# Reading a nanobody's interface with a ferredoxin-like subunit

The target is the delta subunit of a bacterial 2-oxoglutarate/2-oxoacid ferredoxin oxidoreductase, a ferredoxin-like 4Fe-4S binding protein.

Target sequence: MTRQVKRWKVPQGHVYVSDDICKGCGFCIEYCPRNVLAPAKRFNVKGYHPPEVVDADACVMCGFCELVCPDFAIWTEKQTSSGGDEPGEAAHHQNTEDPKTR

Starting binder, a 122-residue nanobody: QVQLVESGGGMVQPGGSLRLSCAASGFTGDDIQESWVRRAPGKGPEWVSTIDVDDGQTYYADSVKGRFTISRDNAKNTLYLQMNSLKPEDTALYYCARLSYDRRTGKRSTHWGQGTQVTVSS

Predicted complex (target, then binder):
Amino acid sequence: MTRQVKRWKVPQGHVYVSDDICKGCGFCIEYCPRNVLAPAKRFNVKGYHPPEVVDADACVMCGFCELVCPDFAIWTEKQTSSGGDEPGEAAHHQNTEDPKTR
Amino acid sequence: QVQLVESGGGMVQPGGSLRLSCAASGFTGDDIQESWVRRAPGKGPEWVSTIDVDDGQTYYADSVKGRFTISRDNAKNTLYLQMNSLKPEDTALYYCARLSYDRRTGKRSTHWGQGTQVTVSS
């Protein structure tokens, strides 16, 4: 059962984390080009520390954290120029092949 | 079925230029972001550049800023990376990636190409 989606405001939108599907691999943290993320102090239901935003102002909305996450637990949504901020329903994305994770 | 196909890689001497292309086909969702990512042998993925489809805003890793330019041709559904002033450290397998969104289902998806090799050496 999916528990909770956490959300952080960043300059151009939001970063979302679905805590309970994260397995704590750390790829999003390690590969973030702006060092926006760190392991949270909280545990998810699997006993891992999911990522959290620790430097929101550094985020440039590149989307790389979503691209490298093998669990589909983190994503970004840019705030649109035509509308208000909509938190977006978290949905699992499909990845037909990921040649970049180890 | 969805497909991303990279091309334009090759061998080039330091200081040279290459233009990579990524042709997309088979996508039915909205295109949100397109990216170039590279992977040198024995290393993890390194983000290179991203373009937002809705407003055309571009972003670059510090290591390529001023040398590489990302662009798209909407009519051809093709992403480009113009690489100038190439250095040996740019040697890698270059992938394009696309983030899509299906407004009907609310699902996001990521797709990757198979990569095109760029080798910079004398």
């Amino acid at each position: 059962m999916t528990r909770q989606v956490k959300r952080w405001k960043v300059p151009q939108g939001h970063v979302y984390v679905s805590d309970d599907i994260c397995k704590g691999c750390g790829f999003c943290i390690e590969y973030c080009p702006r060092n926006v993320l760190a392991p949270a102090k909280r545990f998810n239901v699997k006993g891992y520390h999911p990522p959290e935003v620790v430097d929101a102002d550094a985020c440039v909305m590149c989307g790389f954290c979503e691209l490298v996450c093998p669990d589909f637990a983190i994503w970004t949504e840019k705030q649109t120029s035509s509308g208000g901020d909509e938190p977006g329903e978290a949905a699992h994305h499909q990845n037909t092949e990921d040649p970049k994770t180890r | 079925q969805v497909q991303l196909v990279e091309s334009g890689g090759g061998m080039v001497q330091p200081g040279g230029s290459l233009r990579l292309s990524c042709a997309a086909s088979g996508f039915t969702g909205d295109d949100i972001q397109e990216s170039w990512v590279r992977r040198a042998p024995g290393k993890g993925p390194e983000w290179v550049s991203t373009i937002d489809v809705d407003d055309g805003q571009t972003y670059y890793a510090d290591s390529v800023k001023g040398r590489f330019t990302i662009s798209r041709d909407n009519a051809k559904n093709t992403l480009y990376l113009q690489m100038n002033s190439l250095k040996p450290e740019d040697t890698a397998l270059y992938y394009c990636a696309r983030l899509s969104y299906d407004r009907r289902t609310g699902k996001r998806s990521t797709h990757w190409g198979q990569g095109t090799q760029v080798t910079v050496s004398s």

The site on the target includes a loop from Val60 to Gly63, a helix bearing Phe64, Glu66 and Leu67, and a strand from Trp75 to Lys78. Numbering is sequential along each chain and follows no antibody scheme.

Nothing here is measured in a lab: every structure and outcome is a computed prediction. Each trial makes one edit to the parent sequence, meaning the best binder so far, which stays unchanged unless an edit is carried forward.

1. Q: Is the Asp55Trp variant predicted to bind worse than the parent sequence?
A: No, they are comparable. In CDR2, Asp55 forms a salt bridge with target Lys78, whereas tryptophan finds no lasting partner. That bridge appears dispensable here.

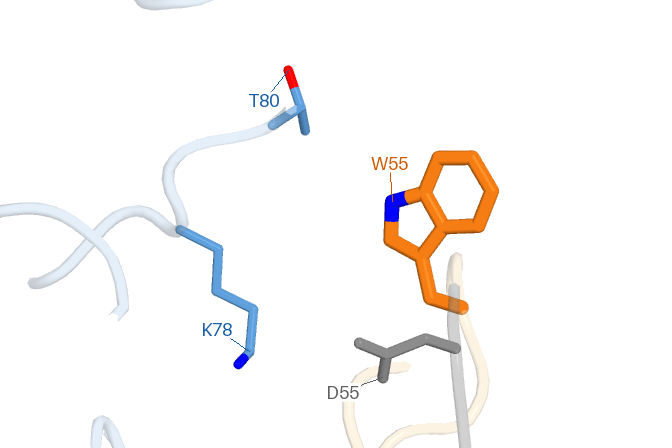
Asp55Trp near target Lys78 and Thr80, with the old side chain gray, the new one orange and target residues blue. Each close-up shows one of several predicted models, with close polar atoms joined by dashes; the text follows the consensus of the predictions, so the two can differ.

2. Q: Suppose Gln33Ile is swapped in. Would that be an upgrade for predicted binding?
A: No, a downgrade. Gln33 in CDR1 hydrogen-bonds to the backbone of target Met61. The isoleucine variant cannot be placed reliably, perhaps because a hydrocarbon side chain cannot supply that bond.

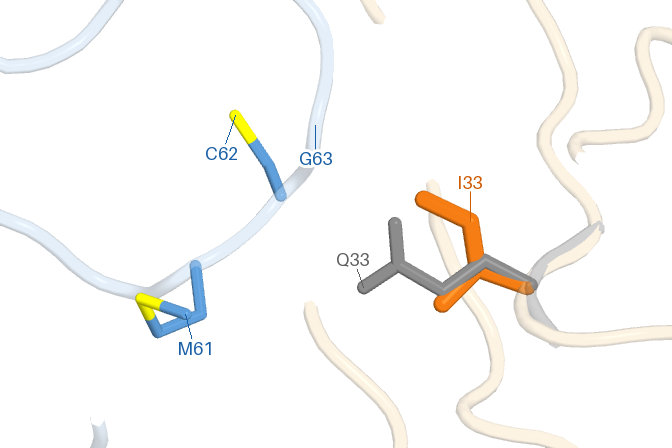
Gln33Ile, laid onto the earlier design's pose, with target Met61, Cys62 and Gly63.

3. Q: Would Ala97Val be expected to disrupt binding?
A: Yes, severely. Ala97 in CDR3 rests against target Leu67, and with valine the complex becomes uncertain. There may be room for little more than a methyl group.

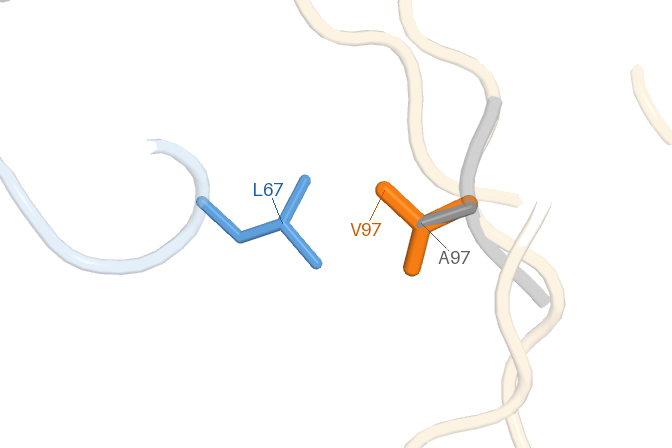
Ala97Val beside target Leu67.

4. Q: Does the Asp52Tyr variant outperform the parent sequence in predicted binding?
A: Yes, it does, and the edit is carried forward. Asp52 in CDR2 forms a salt bridge with target Lys78. Tyrosine instead lies against that lysine and hydrogen-bonds to the backbone of target Met61. Engaging both strand and loop plausibly accounts for the gain.

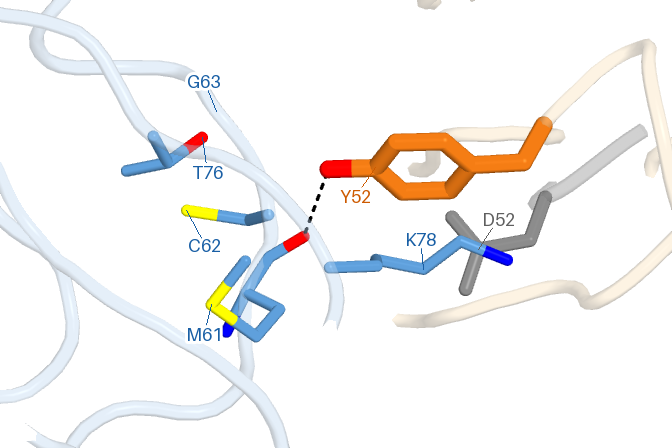
Asp52Tyr with target Met61, Thr76 and Lys78.

5. Q: Is the Tyr52Phe variant predicted to bind worse than the parent sequence?
A: Yes, far worse. Phenylalanine touches target Met61 and Lys78 but lacks the hydroxyl that bonds to the Met61 backbone. The ring alone seems insufficient.

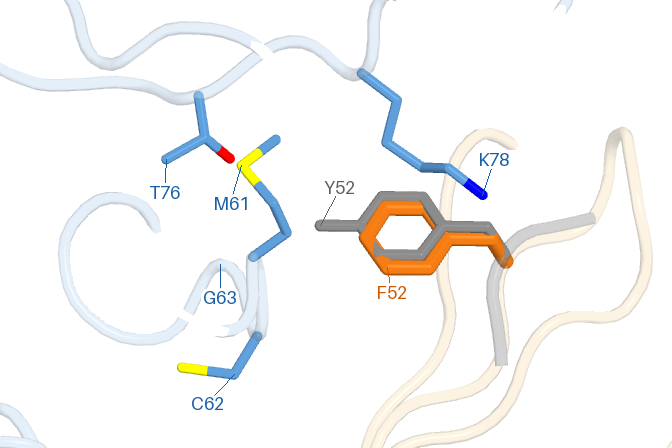
Tyr52Phe with target Met61, Thr76 and Lys78.

6. Q: Suppose Tyr52Leu is swapped in. Would that upgrade modelled binding?
A: No, it is a large downgrade, with no dependable placement of the binder. Leucine cannot reproduce tyrosine's hydrogen bond to target Met61 and may fit less well against target Lys78.

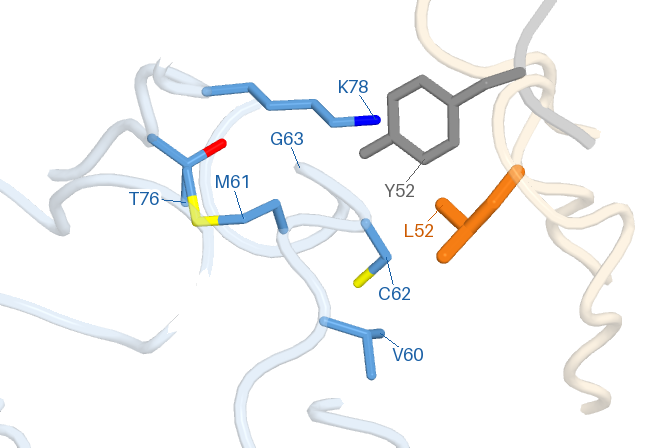
Tyr52Leu with target Val60 to Gly63 and Lys78.

7. Q: Would Ser35Asp disrupt predicted binding?
A: Yes, badly. Ser35 in CDR1 only grazes target Cys62 and Leu67, and the aspartate variant has no trustworthy bound arrangement. Burying a charge beside these nonpolar side chains is probably costly.

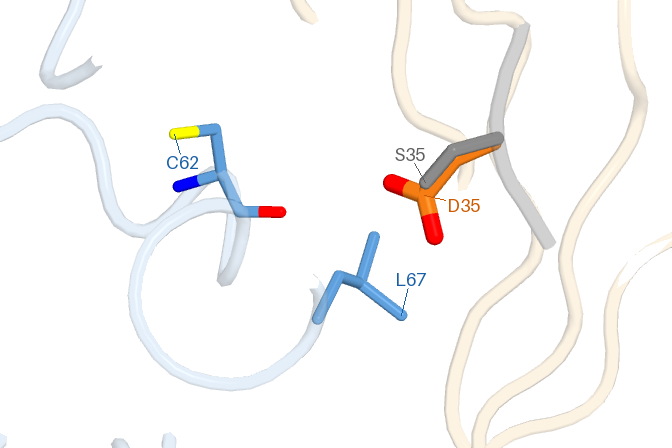
Ser35Asp near target Cys62 and Leu67.

8. Q: Does the Arg108His variant outperform the parent sequence in computed binding?
A: No, it greatly underperforms. Arg108 in CDR3 forms salt bridges with target Glu66 and Glu77. Histidine, shorter and mostly neutral, likely cannot replace them, and the binder's placement becomes doubtful.

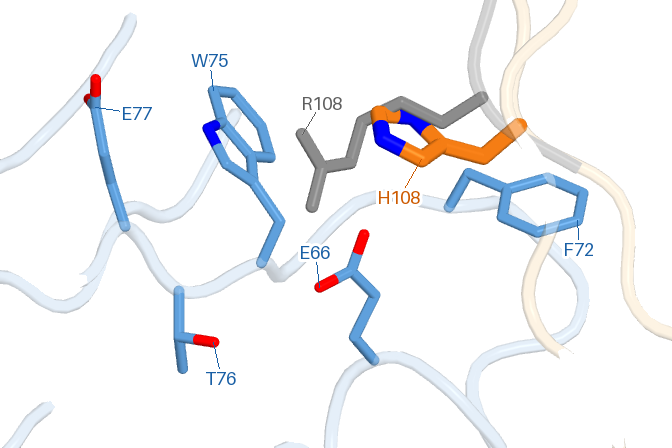
Arg108His with target Glu66, Trp75 and Glu77.

9. Q: Is the Thr50Arg variant expected to bind worse than the parent sequence?
A: Yes, much worse. Thr50 in CDR2 hydrogen-bonds to the backbone of target Cys62. Arginine bonds to the target backbone at Met61 and Cys62 and presses on Cys62 and Gly63. Binder Tyr59 gains contact with target Met61, while binder Ala97 loses target Leu67. The added bulk may buy loop contacts at the expense of helix packing.

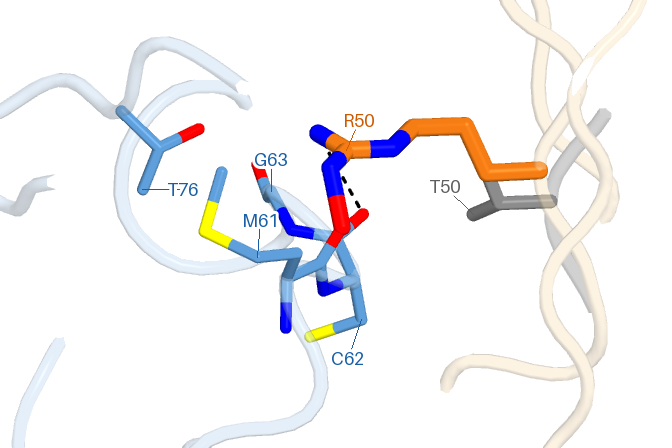
Thr50Arg with target Met61, Cys62 and Gly63.

10. Q: Suppose Asp55Glu is swapped in. Would that be an upgrade for predicted binding?
A: No, a downgrade. Either acid forms a salt bridge with target Lys78, but with glutamate the binder shifts. Since tryptophan is tolerated in trial 1, size alone is an unlikely cause, and the contacts leave the loss unexplained.

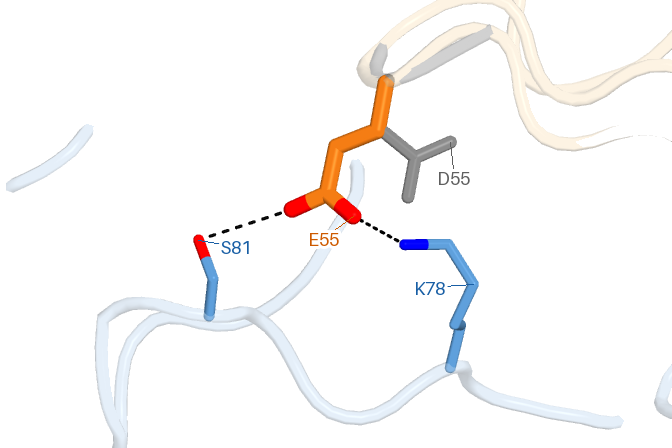
Asp55Glu near target Lys78 and Ser81, with the old binder laid onto the new pose.

11. Q: Would Arg108Phe disrupt modelled binding?
A: Yes, severely. Salt bridges to target Glu66 and Glu77 give way to packing against target Phe72, and the binder moves. Its Tyr52 trades a hydrogen bond with target Met61 for one with target Thr76, and its Gln33 gains one with the target Gly63 backbone. Binder Tyr59 loses its bond to target Gln12 and meets target Met61. The new contacts apparently cannot make up for the lost charge pairing.

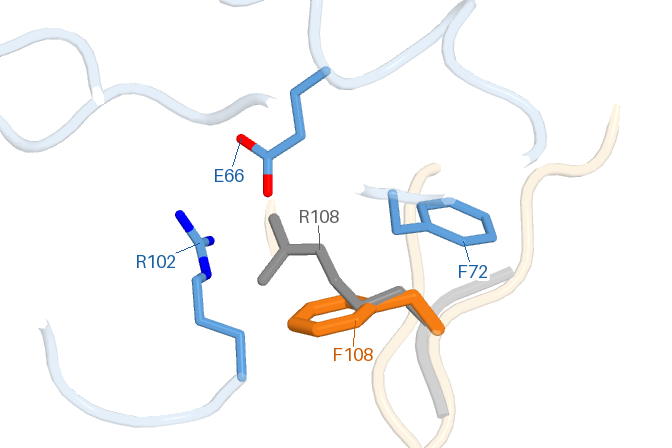
Arg108Phe near target Glu66 and Phe72, with the old binder laid onto the new pose.

12. Q: Does the Tyr52Thr variant outperform the parent sequence in predicted binding?
A: No, it falls far behind, and no reliable complex emerges. Threonine has a hydroxyl but is probably too short to span target Met61 and Lys78 as tyrosine does.

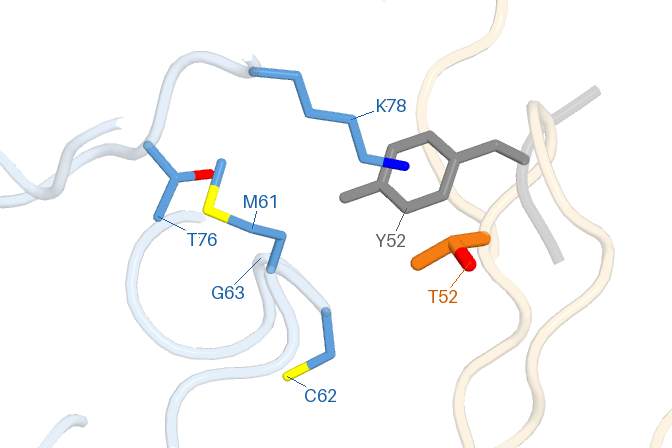
Tyr52Thr with target Met61, Thr76 and Lys78.

13. Q: Is the Ser35Met variant predicted to bind worse than the parent sequence?
A: No, it is better, and the edit is carried forward. Where serine merely brushes target Cys62 and Leu67, methionine settles against target Gly63 and Leu67. Its flexible, nonpolar chain may fill spare room between loop and helix.

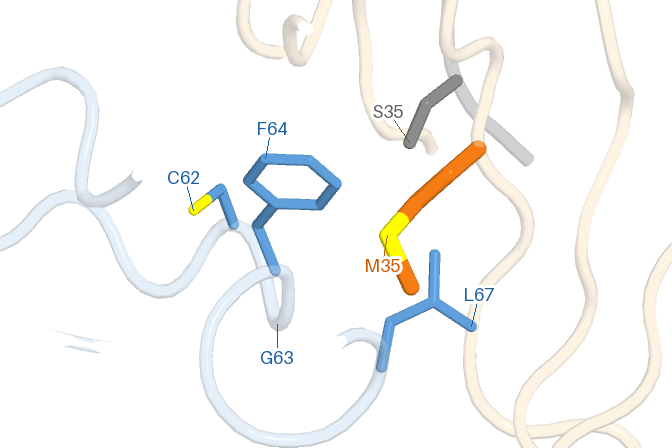
Ser35Met with target Cys62, Gly63, Phe64 and Leu67.

14. Q: Suppose Arg108Val is swapped in. Would that upgrade computed binding?
A: No, it is a steep downgrade. In this parent sequence, arginine pairs with target Glu66 and Glu77, lies against target Trp75 and hydrogen-bonds to the target Thr76 backbone. Valine only skims target Glu66 and Phe72, and the binder shifts. Both reach and charge seem to matter.

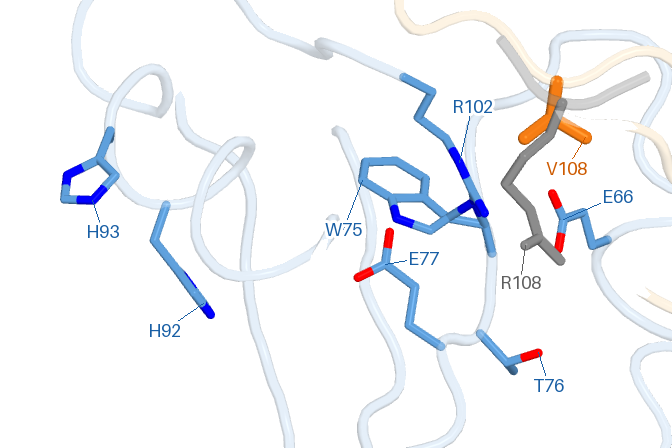
Arg108Val with target Glu66, Trp75, Thr76 and Glu77.

15. Q: Would Ala97Phe be expected to disrupt binding?
A: Yes, greatly. Phenylalanine still contacts target Leu67, but the binder is displaced. Its Gln33 loses a hydrogen bond to the target Cys62 backbone, and its Leu99 and Arg108 lose their packing against target Glu66 and Trp75, respectively. As with valine, crowding is the likely cause.

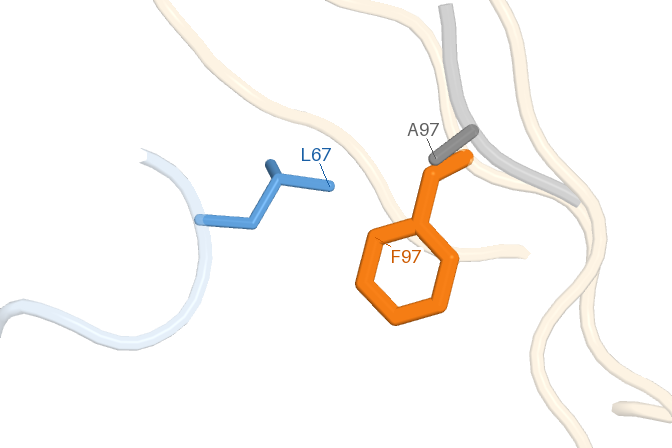
Ala97Phe beside target Leu67.

16. Q: Does the Tyr59Leu variant outperform the parent sequence in predicted binding?
A: Yes, it does, and the edit is carried forward. Tyr59 in CDR2 hydrogen-bonds to target Gln12 and leans on target Val60, whereas leucine has only glancing contact with target Val60, Met61 and Cys62. The binder resettles, and its Gln57 gains a hydrogen bond to target Gln12. Leucine's own contacts do not explain the gain, which may come from the repositioning.

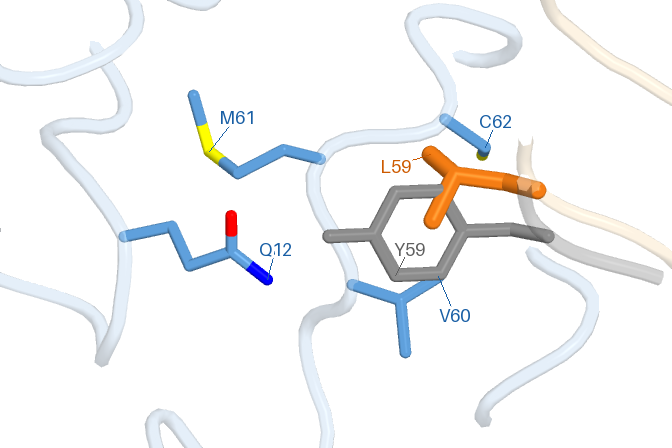
Tyr59Leu with target Gln12, Val60, Met61 and Cys62.

17. Q: Is the Met35Ser variant predicted to bind worse than the parent sequence?
A: No, they are comparable, and Met35 stays. Packing against target Gly63 and Leu67 dwindles to faint contact with target Cys62 and Leu67. The binder shifts, and its Thr50 no longer packs against target Cys62. Methionine's earlier advantage thus seems to depend on context, here the residue at binder position 59.

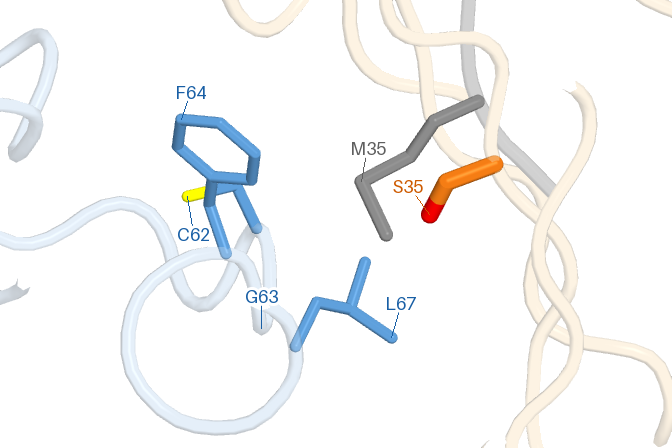
Met35Ser with target Cys62, Gly63, Phe64 and Leu67.

18. Q: Suppose Tyr52Asp is swapped in. Would that upgrade modelled binding?
A: No, it is more of a wash, and Tyr52 stays. A salt bridge to target Lys78 replaces tyrosine's packing there and its bond to target Met61. Binder Gln33 moves its hydrogen bond along the target backbone from Cys62 to Met61, and binder Leu59 closes against target Val60 and Cys62. These adjustments may offset the missing tyrosine.

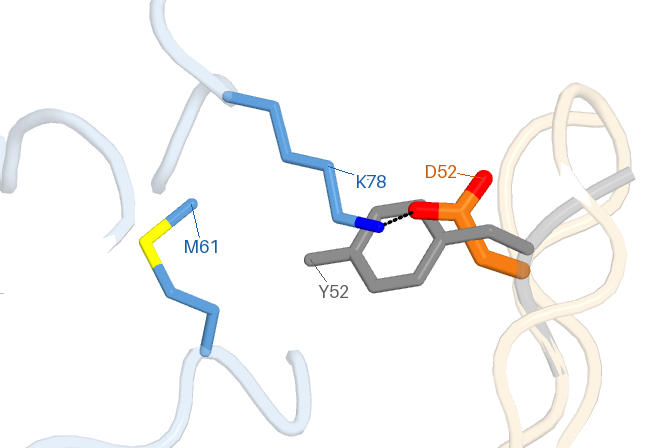
Tyr52Asp with target Met61 and Lys78.

19. Q: Would Thr50Trp disrupt predicted binding?
A: Yes, severely. Tryptophan keeps threonine's packing against target Cys62 but loses the backbone hydrogen bond. As the binder shifts, its Leu59 meets target Val60 and its Arg108 meets target His92, while its Met35 leaves target Gly63 and its Asp62 loses a salt bridge to target Arg34. Like arginine, tryptophan is probably too large here.

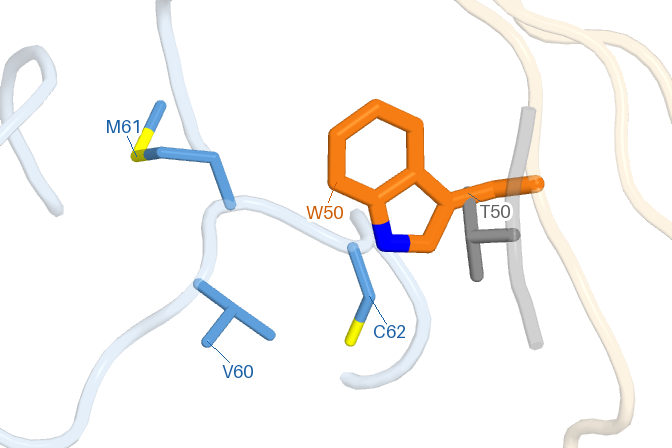
Thr50Trp with target Val60, Met61 and Cys62.

The best design of the series carries Ser35Met, Asp52Tyr and Tyr59Leu, and its predicted binding is far better than that of the starting binder.

Final sequence: QVQLVESGGGMVQPGGSLRLSCAASGFTGDDIQEMWVRRAPGKGPEWVSTIYVDDGQTLYADSVKGRFTISRDNAKNTLYLQMNSLKPEDTALYYCARLSYDRRTGKRSTHWGQGTQVTVSS

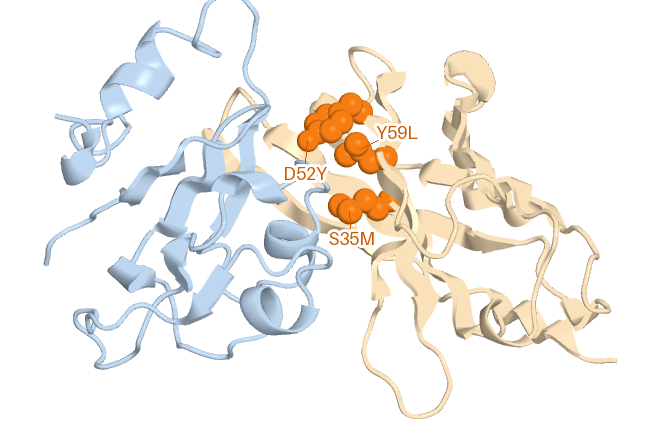
The whole final complex, with the target pale blue, the binder pale orange and side chains that differ from the start as orange spheres.

The predictions favor a binder that covers the target's Phe64 and Leu67 with a largely nonpolar surface. In the confidently modelled final interface, binder Val37, Pro45 and Trp47 surround the phenylalanine, while binder Met35, Ala97, Leu99, Thr110 and Trp112 meet the leucine. Of these positions, only 35 and 97 are tested. Position 97 favors tiny alanine, and position 35 accepts methionine or serine but not aspartate.

Around that patch, the predictions favor well-placed polar groups on the binder. Long, positively charged Arg108 reaches target Glu66 and Glu77, while Gln33 and compact Thr50 hydrogen-bond to the target loop's backbone. Binder position 52 does best with a polar contact, from tyrosine or, alongside Leu59, about equally from aspartate. Leucine is preferred to tyrosine at 59, and aspartate to glutamate at 55.

The changes to avoid, by these predictions, are added bulk at binder positions 50 and 97, negative charge at 35, purely nonpolar side chains at 33 and 52, and loss of the arginine at 108.